The target is a fimbrial-type adhesion domain-containing protein from Burkholderia, and the sequence used may be a single domain of it. The site was a patch of strands and neighboring loops, faced by a 63-residue helical minibinder. All structures and binding changes described here are a computational model's predictions, not experimental observations.

Target sequence: MNIKTTIALAAFALATVSGAAMAQSTGTNSGQINFTGEITTAPCSIDGTNANQTVPLGSISTNALQTAGATSTPKDFQIALTGCSLNTVQSASVTFQGVSDLNSPDLLALTAGPTTAKNVAVGIYDVFNKKELALNSASDGIPIANGSNVLPFQAYYKATGSGVTAGDANASAQFTVSYN

Starting binder: SDDEDEKDLTEEEKKEMRERTDKNFEEIKKKFGIDDPEKLRILYRSLRKSVIYEIKKKRKEKQ

The predicted pose of the binder on its target:
Amino acid sequence: MNIKTTIALAAFALATVSGAAMAQSTGTNSGQINFTGEITTAPCSIDGTNANQTVPLGSISTNALQTAGATSTPKDFQIALTGCSLNTVQSASVTFQGVSDLNSPDLLALTAGPTTAKNVAVGIYDVFNKKELALNSASDGIPIANGSNVLPFQAYYKATGSGVTAGDANASAQFTVSYN
Amino acid sequence: SDDEDEKDLTEEEKKEMRERTDKNFEEIKKKFGIDDPEKLRILYRSLRKSVIYEIKKKRKEKQ
């Protein structure tokens, strides 16, 4: 009498019964949601829409950019600060960070690519302080008050030479707001 | 434009906008000693947009 063989057959039958009860599941769908943001000790907040902006500069003819220093029509954009909690009115400074144009280091370089326009870059204008704002440099102070604050800027294409070529003309920068 | 920003405001909200904008403008002008007429115009416009933005934000939070 082989008790080991009987136990092995019973264990095998139990495993096959469990396998025979195979649960069938319907198909599933899945996706991804990304949550982005920050927590800061700064006296103001920036809502998500204002933290990630797209500023359309338009379709600009090379005829508008024939000589170094020529600019496209400026496009207004702004940085909105919210929930500012200040004891008194203060100032804010904005720095736009990005890759500088090789020939004009104060200007924001276009995103590199095989069809990217040449001899053109993006300039930024500080509307309150009435001057061009160099990339990677802090603006002069812009006054702010409690509550919400709109900091006005303009962006434009600027010819860095006389040989501007047609092509893609996208650029991207990050910004930082400092408080005084 | 600036005029289109205020079209959605009630008359009470327009009064609040003007009063708060004027208050903030005078405080900043005094503290920072701003006397350039072009800068003062830019400042007032920016403060007005800021107050409008806040009024509209508070309206959404109450809904």
């Amino acid at each position: 009498m082989n008790i080991k063989t009987t136990i092995a057959l019973a264990a095998f039958a139990l495993a096959t019964v469990s396998g025979a009860a195979m649960a069938q599941s319907t198909g599933t769908n899945s996706g991804q949601i990304n949550f982005t943001g920050e927590i800061t000790t700064a006296p103001c907040s920036i809502d998500g829409t204002n933290a990630n902006q797209t500023v359309p500069l338009g379709s600009i003819s090379t005829n508008a950019l024939q000589t170094a220093g020529a600019t496209s029509t400026p496009k207004d954009f702004q940085i909105a600060l919210t929930g500012c909690s200040l004891n008194t009115v203060q100032s804010a400074s904005v720095t736009f960070q990005g890759v500088s144009d090789l020939n004009s280091p104060d200007l924001l370089a276009l995103t590199a690519g095989p069809t990217t326009a040449k001899n053109v870059a993006v300039g930024i204008y500080d509307v309150f302080n009435k001057k061009e704002l160099a990339l990677n440099s802090a603006s002069d102070g812009i006054p702010i008050a409690n509550g919400s604050n709109v900091l006005p800027f303009q962006a434009y294409y600027k010819a860095t030479g006389s040989g501007v070529t047609a092509g893609d003309a996208n650029a991207s920068a990050q910004f930082t707001v400092s408080y005084n | 434009s600036d005029d289109e920003d205020e079209k959605d405001l009630t008359e009470e909200e327009k009064k609040e906008m003007r009063e708060r904008t004027d208050k903030n403008f005078e405080e900043i002008k005094k503290k920072f000693g701003i006397d350039d007429p072009e800068k003062l115009r830019i400042l007032y416009r920016s403060l007005r947009k800021s107050v409008i933005y806040e009024i509209k934000k508070k309206r959404k939070e109450k809904q």

At the start, the binder's second helix lay against target V89, Q90, S91, P143 and A145. Its third helix ran from target V127, F128 and K130 to the stretch from G147 to V150. Each variant was made from the running best and compared with it.

## Variant 1: position 53

The change was Y to M at position 53, in the third helix. The tyrosine had hydrogen-bonded to target D47 and N50 and rested against A80, T82 and S148. For this variant, predicted binding improved, and it became the running best.

The methionine kept only the contact with target A80. A flexible nonpolar side chain may have fitted more easily than a rigid ring, though the lost contacts do not explain the gain.

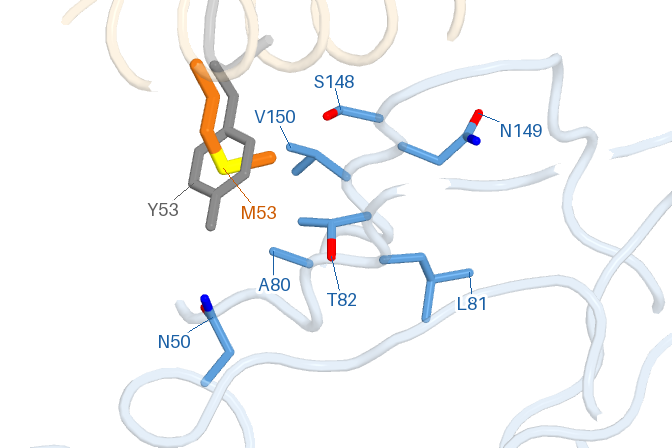
Y to M at position 53 near target N50, A80, T82 and S148, with the old side chain in gray, the new one in orange and target residues in blue. Throughout, dashed lines are the polar contacts of just the one model drawn; only those that persist from model to model count as bonds in the text.

## Variant 2: positions 49 and 50

This variant combined K to L at position 49 with S to G at position 50. The lysine had hydrogen-bonded to target Q78 and touched V150, while the serine had met S148 and N149 and bonded to the V150 backbone. With both changes, the binder was expected to bind better, and both were carried forward.

The leucine stayed against target V150, and the glycine only grazed S148 to V150. Leucine suits a nonpolar neighbor, and glycine may have let the helix sit closer, but their contributions were not separated.

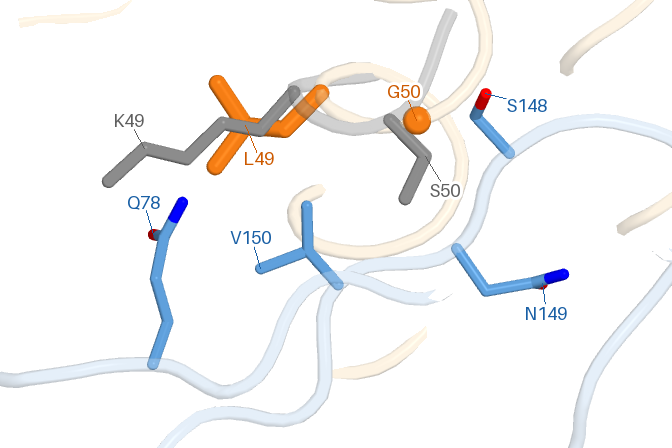
K to L at position 49 and S to G at position 50, with target Q78, S148, N149 and V150.

## Variant 3: positions 38 and 43

The changes were E to W at position 38 and L to W at position 43, both in the third helix. The glutamate had formed a salt bridge with target K130, and the leucine had rested on P143. The pair greatly weakened predicted affinity and was dropped.

Binder W38 lay against target K130 and bonded to the V127 backbone, W43 touched F128 and P143, and binder S46 gained a bond to the target V150 backbone. These additions probably could not offset the lost charge pair, the added bulk, or both.

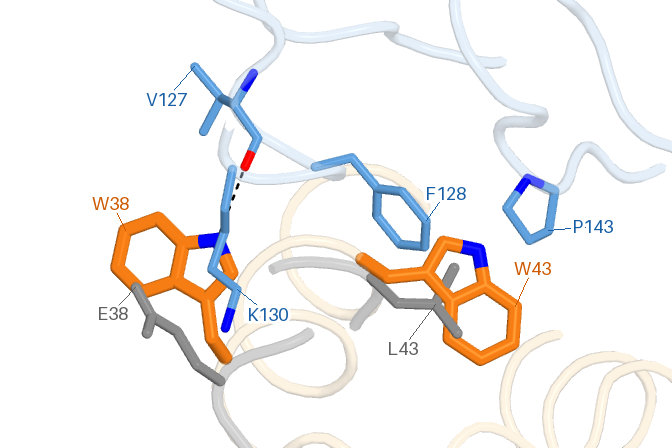
E to W at position 38 and L to W at position 43, with target V127, F128, K130 and P143.

## Variant 4: positions 54 and 56

Here the changes were E to D at position 54 and K to R at position 56. The glutamate had sat against target G147 and S148, hydrogen-bonding to the backbone and side chain of S148. The lysine had no consistent contact with the target. Relative to the running best, modelled affinity was raised, and both changes were kept.

The aspartate made the same contacts as the glutamate, and the arginine stayed clear of the target, so the contacts do not account for the gain. A shorter acid might hold those bonds with less loss of freedom.

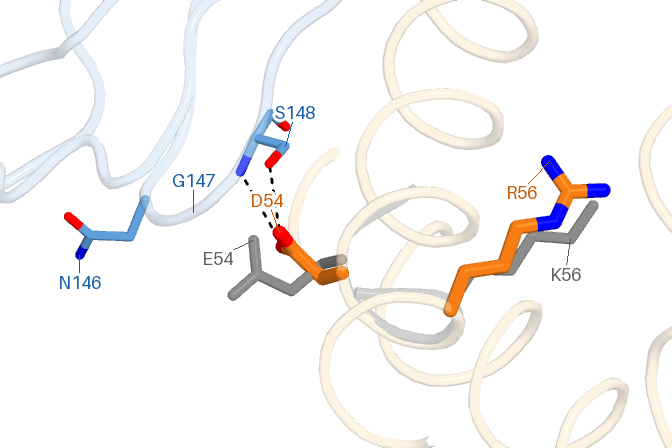
E to D at position 54 and K to R at position 56, with target N146, G147 and S148.

## Variant 5: position 54

The change was D to P at position 54, where the aspartate had met target G147 and hydrogen-bonded to S148. With proline, predicted binding came out far weaker than for the running best, so the aspartate stayed.

The proline only brushed target S148. Its side chain cannot form hydrogen bonds and tends to distort a helix, and either could explain the drop.

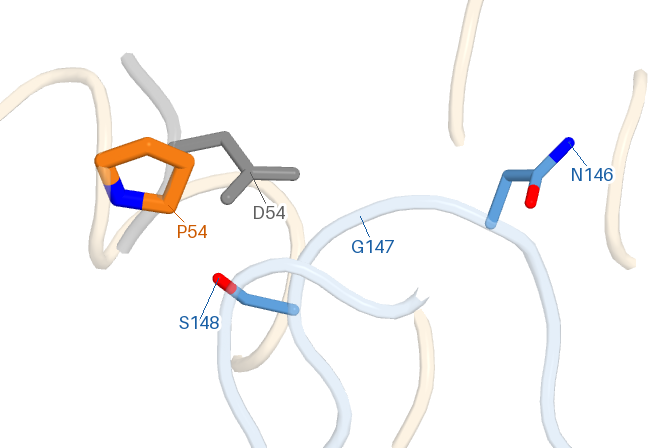
D to P at position 54, with target N146, G147 and S148.

## Variant 6: positions 36 and 54

This variant paired D to Q at position 36, in the loop before the third helix, with D to L at position 54. Binder D36 had formed a salt bridge with target K130, and D54 had bonded to S148. Much weaker binding was computed, and neither change was kept.

The glutamine made no lasting contact, and the leucine only skimmed target G147 and S148. Polar anchors were lost at both ends of the helix, and either or both may have been responsible.

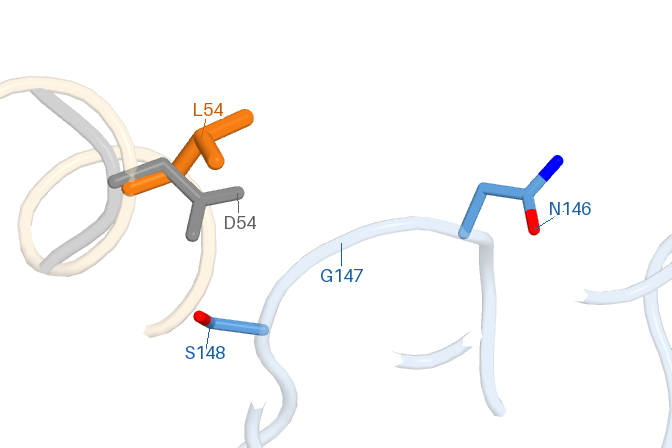
D to L at position 54, with target N146, G147 and S148.

## Variant 7: positions 28 and 50

The changes were I to A at position 28, in the second helix, and G to N at position 50. The isoleucine had lain against target V89 and P143, and the glycine had grazed S148 to V150. Predicted binding deteriorated sharply, and the variant was set aside.

The alanine hardly reached its neighbors, while the asparagine bonded to target N149 and the V150 backbone. Elsewhere, binder E27 and M53 gained contacts, but K31 and K39 lost packing and D36 lost its salt bridge. A nonpolar gap at 28 or crowding at 50 may have shifted the whole binder.

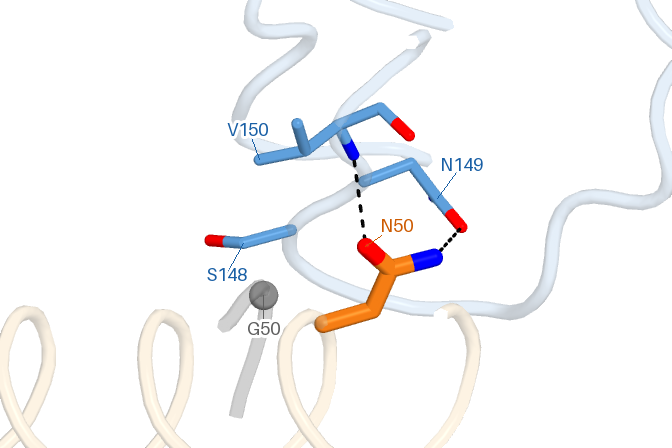
G to N at position 50, with target S148, N149 and V150.

## Variant 8: position 27

The change was E to A at position 27, where the glutamate had leaned on target V89 from the second helix. With alanine, the binder was expected to bind about the same, and the running best stood.

The alanine still touched target V89, suggesting that this contact needed only the base of the side chain and not its charge.

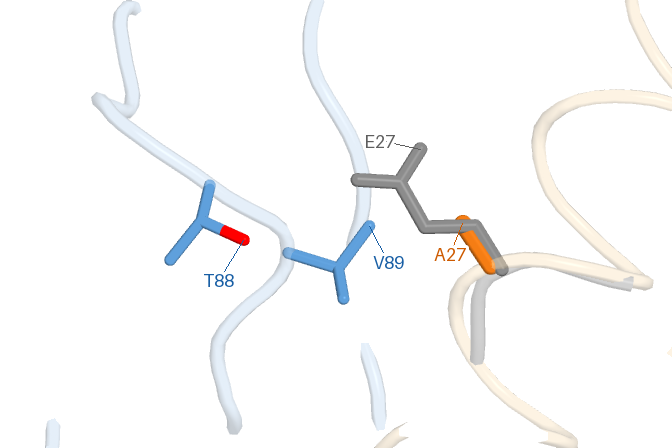
E to A at position 27, with target T88 and V89.

## Variant 9: position 39

The change was K to Y at position 39, early in the third helix. The lysine had lain along target F128 and N129. Tyrosine weakened predicted affinity and was not kept.

The ring touched target K130 instead, as did binder I42. A slender, flexible lysine probably followed the F128 and N129 surface better than a rigid ring could.

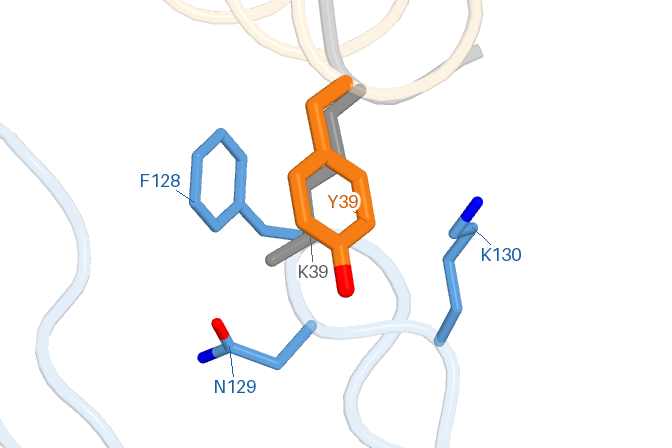
K to Y at position 39, with target F128, N129 and K130.

## Variant 10: position 42

The change was I to D at position 42, where the isoleucine had nestled against target V127 and F128. Modelled affinity was lower than for the running best, and the isoleucine was retained.

The aspartate formed a salt bridge with target K130, but binder D36 lost its own. The change apparently gave up nonpolar packing merely to swap one partner of K130 for another.

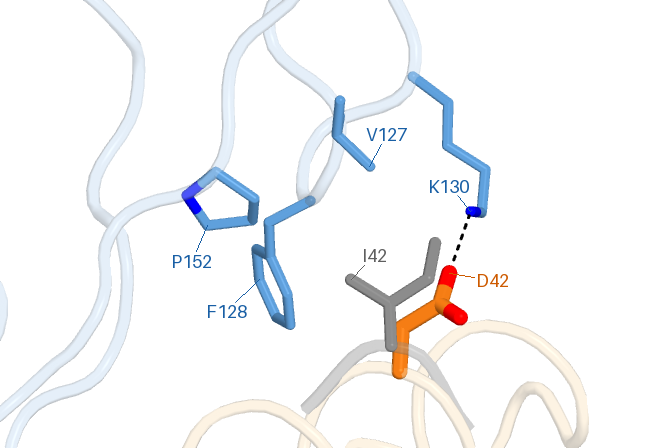
I to D at position 42, with target V127, F128, K130 and P152.

## Variant 11: positions 39 and 51

This variant combined K to I at position 39 with V to L at position 51. The lysine had touched target F128 and N129, and the valine had just reached S148. Predicted binding came out weaker, and both changes were dropped.

The isoleucine met target F128 and K130 but not N129, and the leucine had no regular contact. Losing the lysine is a plausible cause, as in variant 9, although position 51 may have contributed.

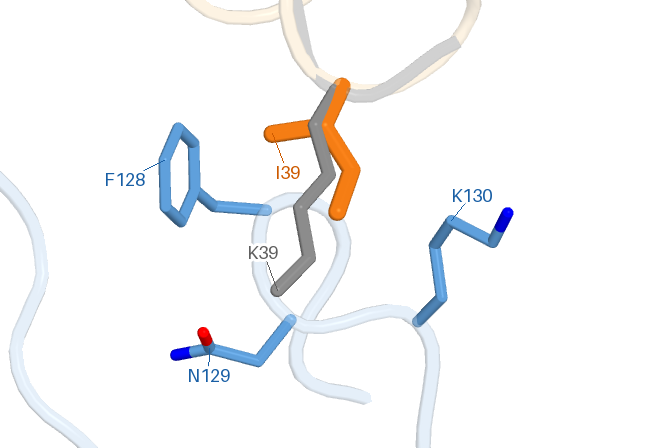
K to I at position 39, with target F128, N129 and K130.

## Variant 12: position 24

The change was N to F at position 24, in the second helix, where the asparagine had touched target A145. Computed binding was essentially unaltered, and the running best remained.

The ring reached target N146 as well as A145. This loop at the edge of the site probably offered too little nonpolar surface to reward it.

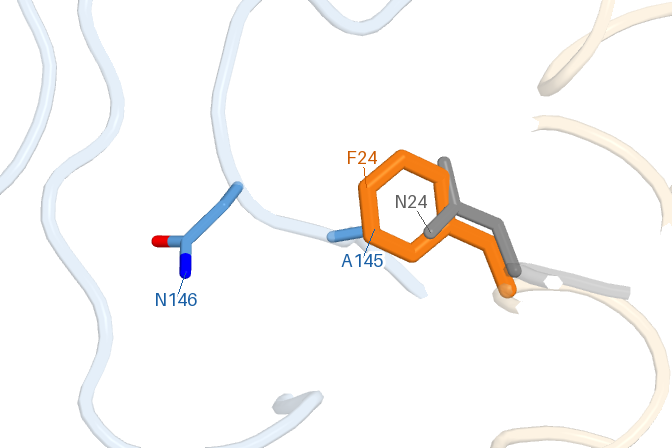
N to F at position 24, with target A145 and N146.

## Variant 13: positions 27 and 50

The changes were E to W at position 27 and G to L at position 50. The glutamate had touched target V89, and the glycine had lain lightly against S148 to V150. Predicted binding deteriorated greatly, and the variant was discarded.

The binder could not be placed reliably on the target, so no new contacts could be assigned. Crowding at position 50 would agree with variant 7, but the tryptophan could also have been responsible.

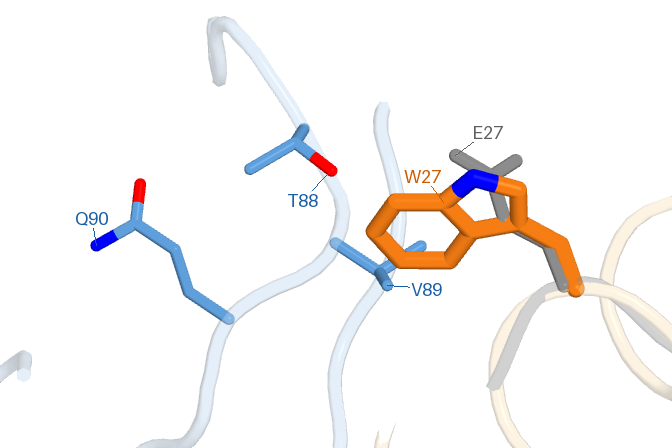
E to W at position 27, with the variant laid onto the earlier design's pose beside target T88, V89 and Q90.

## Variant 14: positions 38 and 43

This variant paired E to W at position 38 with L to F at position 43. The glutamate had been salt-bridged to target K130, and the leucine had touched P143. The binder was expected to bind far worse, and neither change was carried forward.

The contacts mirrored variant 3, with binder F43 against target F128 and P143. Both variants removed the salt bridge and put an aromatic ring at 43, so the two possible causes remained entangled.

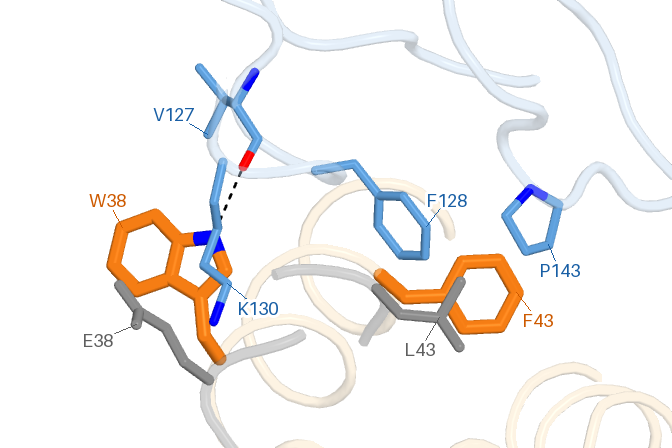
E to W at position 38 and L to F at position 43, with target V127, F128, K130 and P143.

## Variant 15: positions 32 and 46

The changes were F to M at position 32, in the second helix, and S to A at position 46, in the third. The phenylalanine had covered target Q90, S91 and P143, and the serine had grazed V150 and P152. The pair left predicted affinity about as it was and was not adopted.

The methionine kept only target P143, the alanine brushed V150, and binder K31 lost its bond to the target V89 backbone. Those lost contacts may have mattered little, or alanine's preference for helices may have compensated.

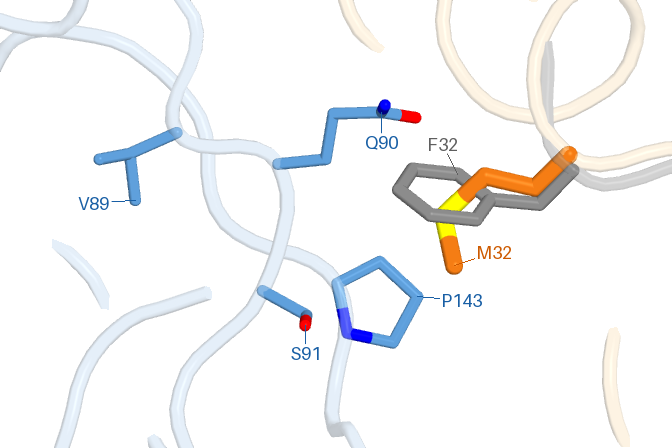
F to M at position 32, with target V89, Q90, S91 and P143.

## Variant 16: position 46

The change was S to M at position 46, where the serine had made slight contact with target V150 and P152. Modelled affinity was neither clearly raised nor lowered, so the serine stayed.

The methionine settled against target F128 and P152. There seemed to be room for it, but the extra packing may only have repaid the cost of ordering a long side chain.

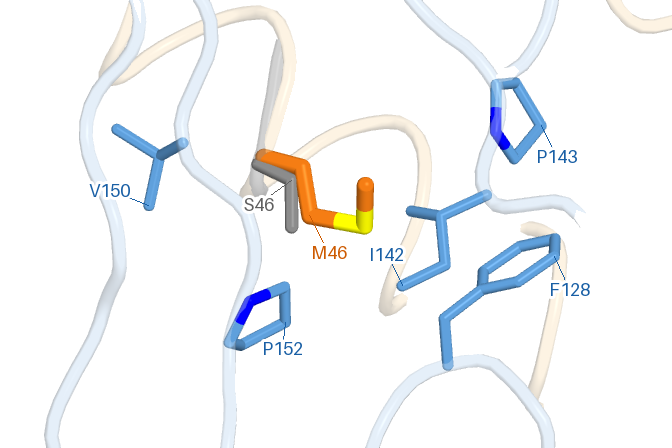
S to M at position 46, with target F128, I142, P143, V150 and P152.

## Variant 17: positions 34 and 39

This variant combined I to L at position 34, in the binder's loop, with K to F at position 39. The isoleucine had rested on target F128, and the lysine on F128 and N129. Predicted binding came out weaker, and the running best was unchanged.

The leucine only skimmed target F128 and P143, while the phenylalanine touched F128, N129 and K130. Looser packing at 34 may have contributed. Since binder F39 kept the lysine's contacts, the lysine's charge or flexibility may also have mattered.

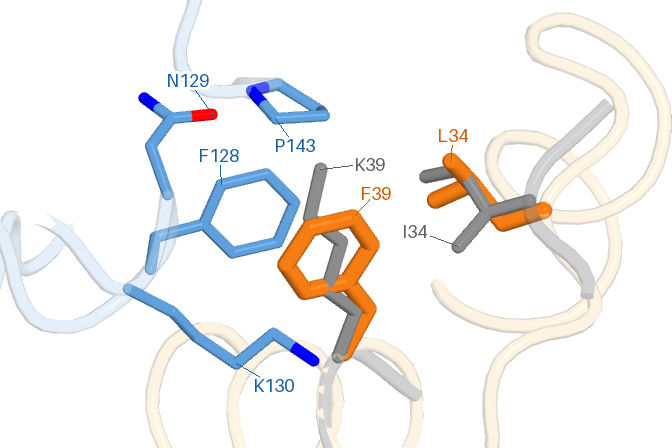
K to F at position 39 and I to L at position 34, with target F128, N129, K130 and P143.

## The resulting design

The best design overall was variant 4, which carried K to L at position 49, S to G at 50, Y to M at 53, E to D at 54 and K to R at 56. It was predicted to bind far better than the starting binder, with a confidently modelled interface.

Final binder: SDDEDEKDLTEEEKKEMRERTDKNFEEIKKKFGIDDPEKLRILYRSLRLGVIMDIRKKRKEKQ

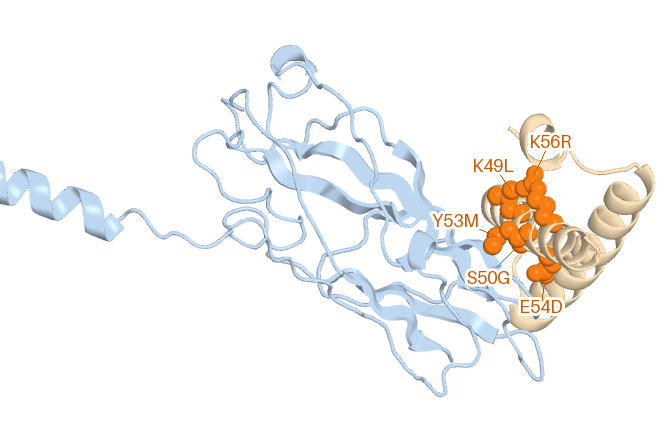
The final complex, with the target in pale blue, the binder in pale orange and the side chains that differ from the start as orange spheres.

The predictions favored polar anchors at both ends of the third helix: binder D36 and E38 paired with target K130, and D54 bonded to target S148. Between them, they favored moderately sized nonpolar side chains, with binder I28 and L43 against target P143, I34 and I42 against F128, L49 against V150 and M53 against A80. Glycine at binder position 50 and lysine at 39 were preferred to the replacements tried. Many of these preferences rested on paired changes, so their individual weight remained uncertain.

Binder positions 24, 27, 32 and 46 tolerated some substitutions without predicted gain. The predictions argued against proline at 54, aspartate at 42 and tyrosine at 39, and less directly against removing the acids, shrinking 28, enlarging 50 or placing aromatic rings at 38 and 43. Throughout, they favored a close fit with the polar anchors intact over added bulk.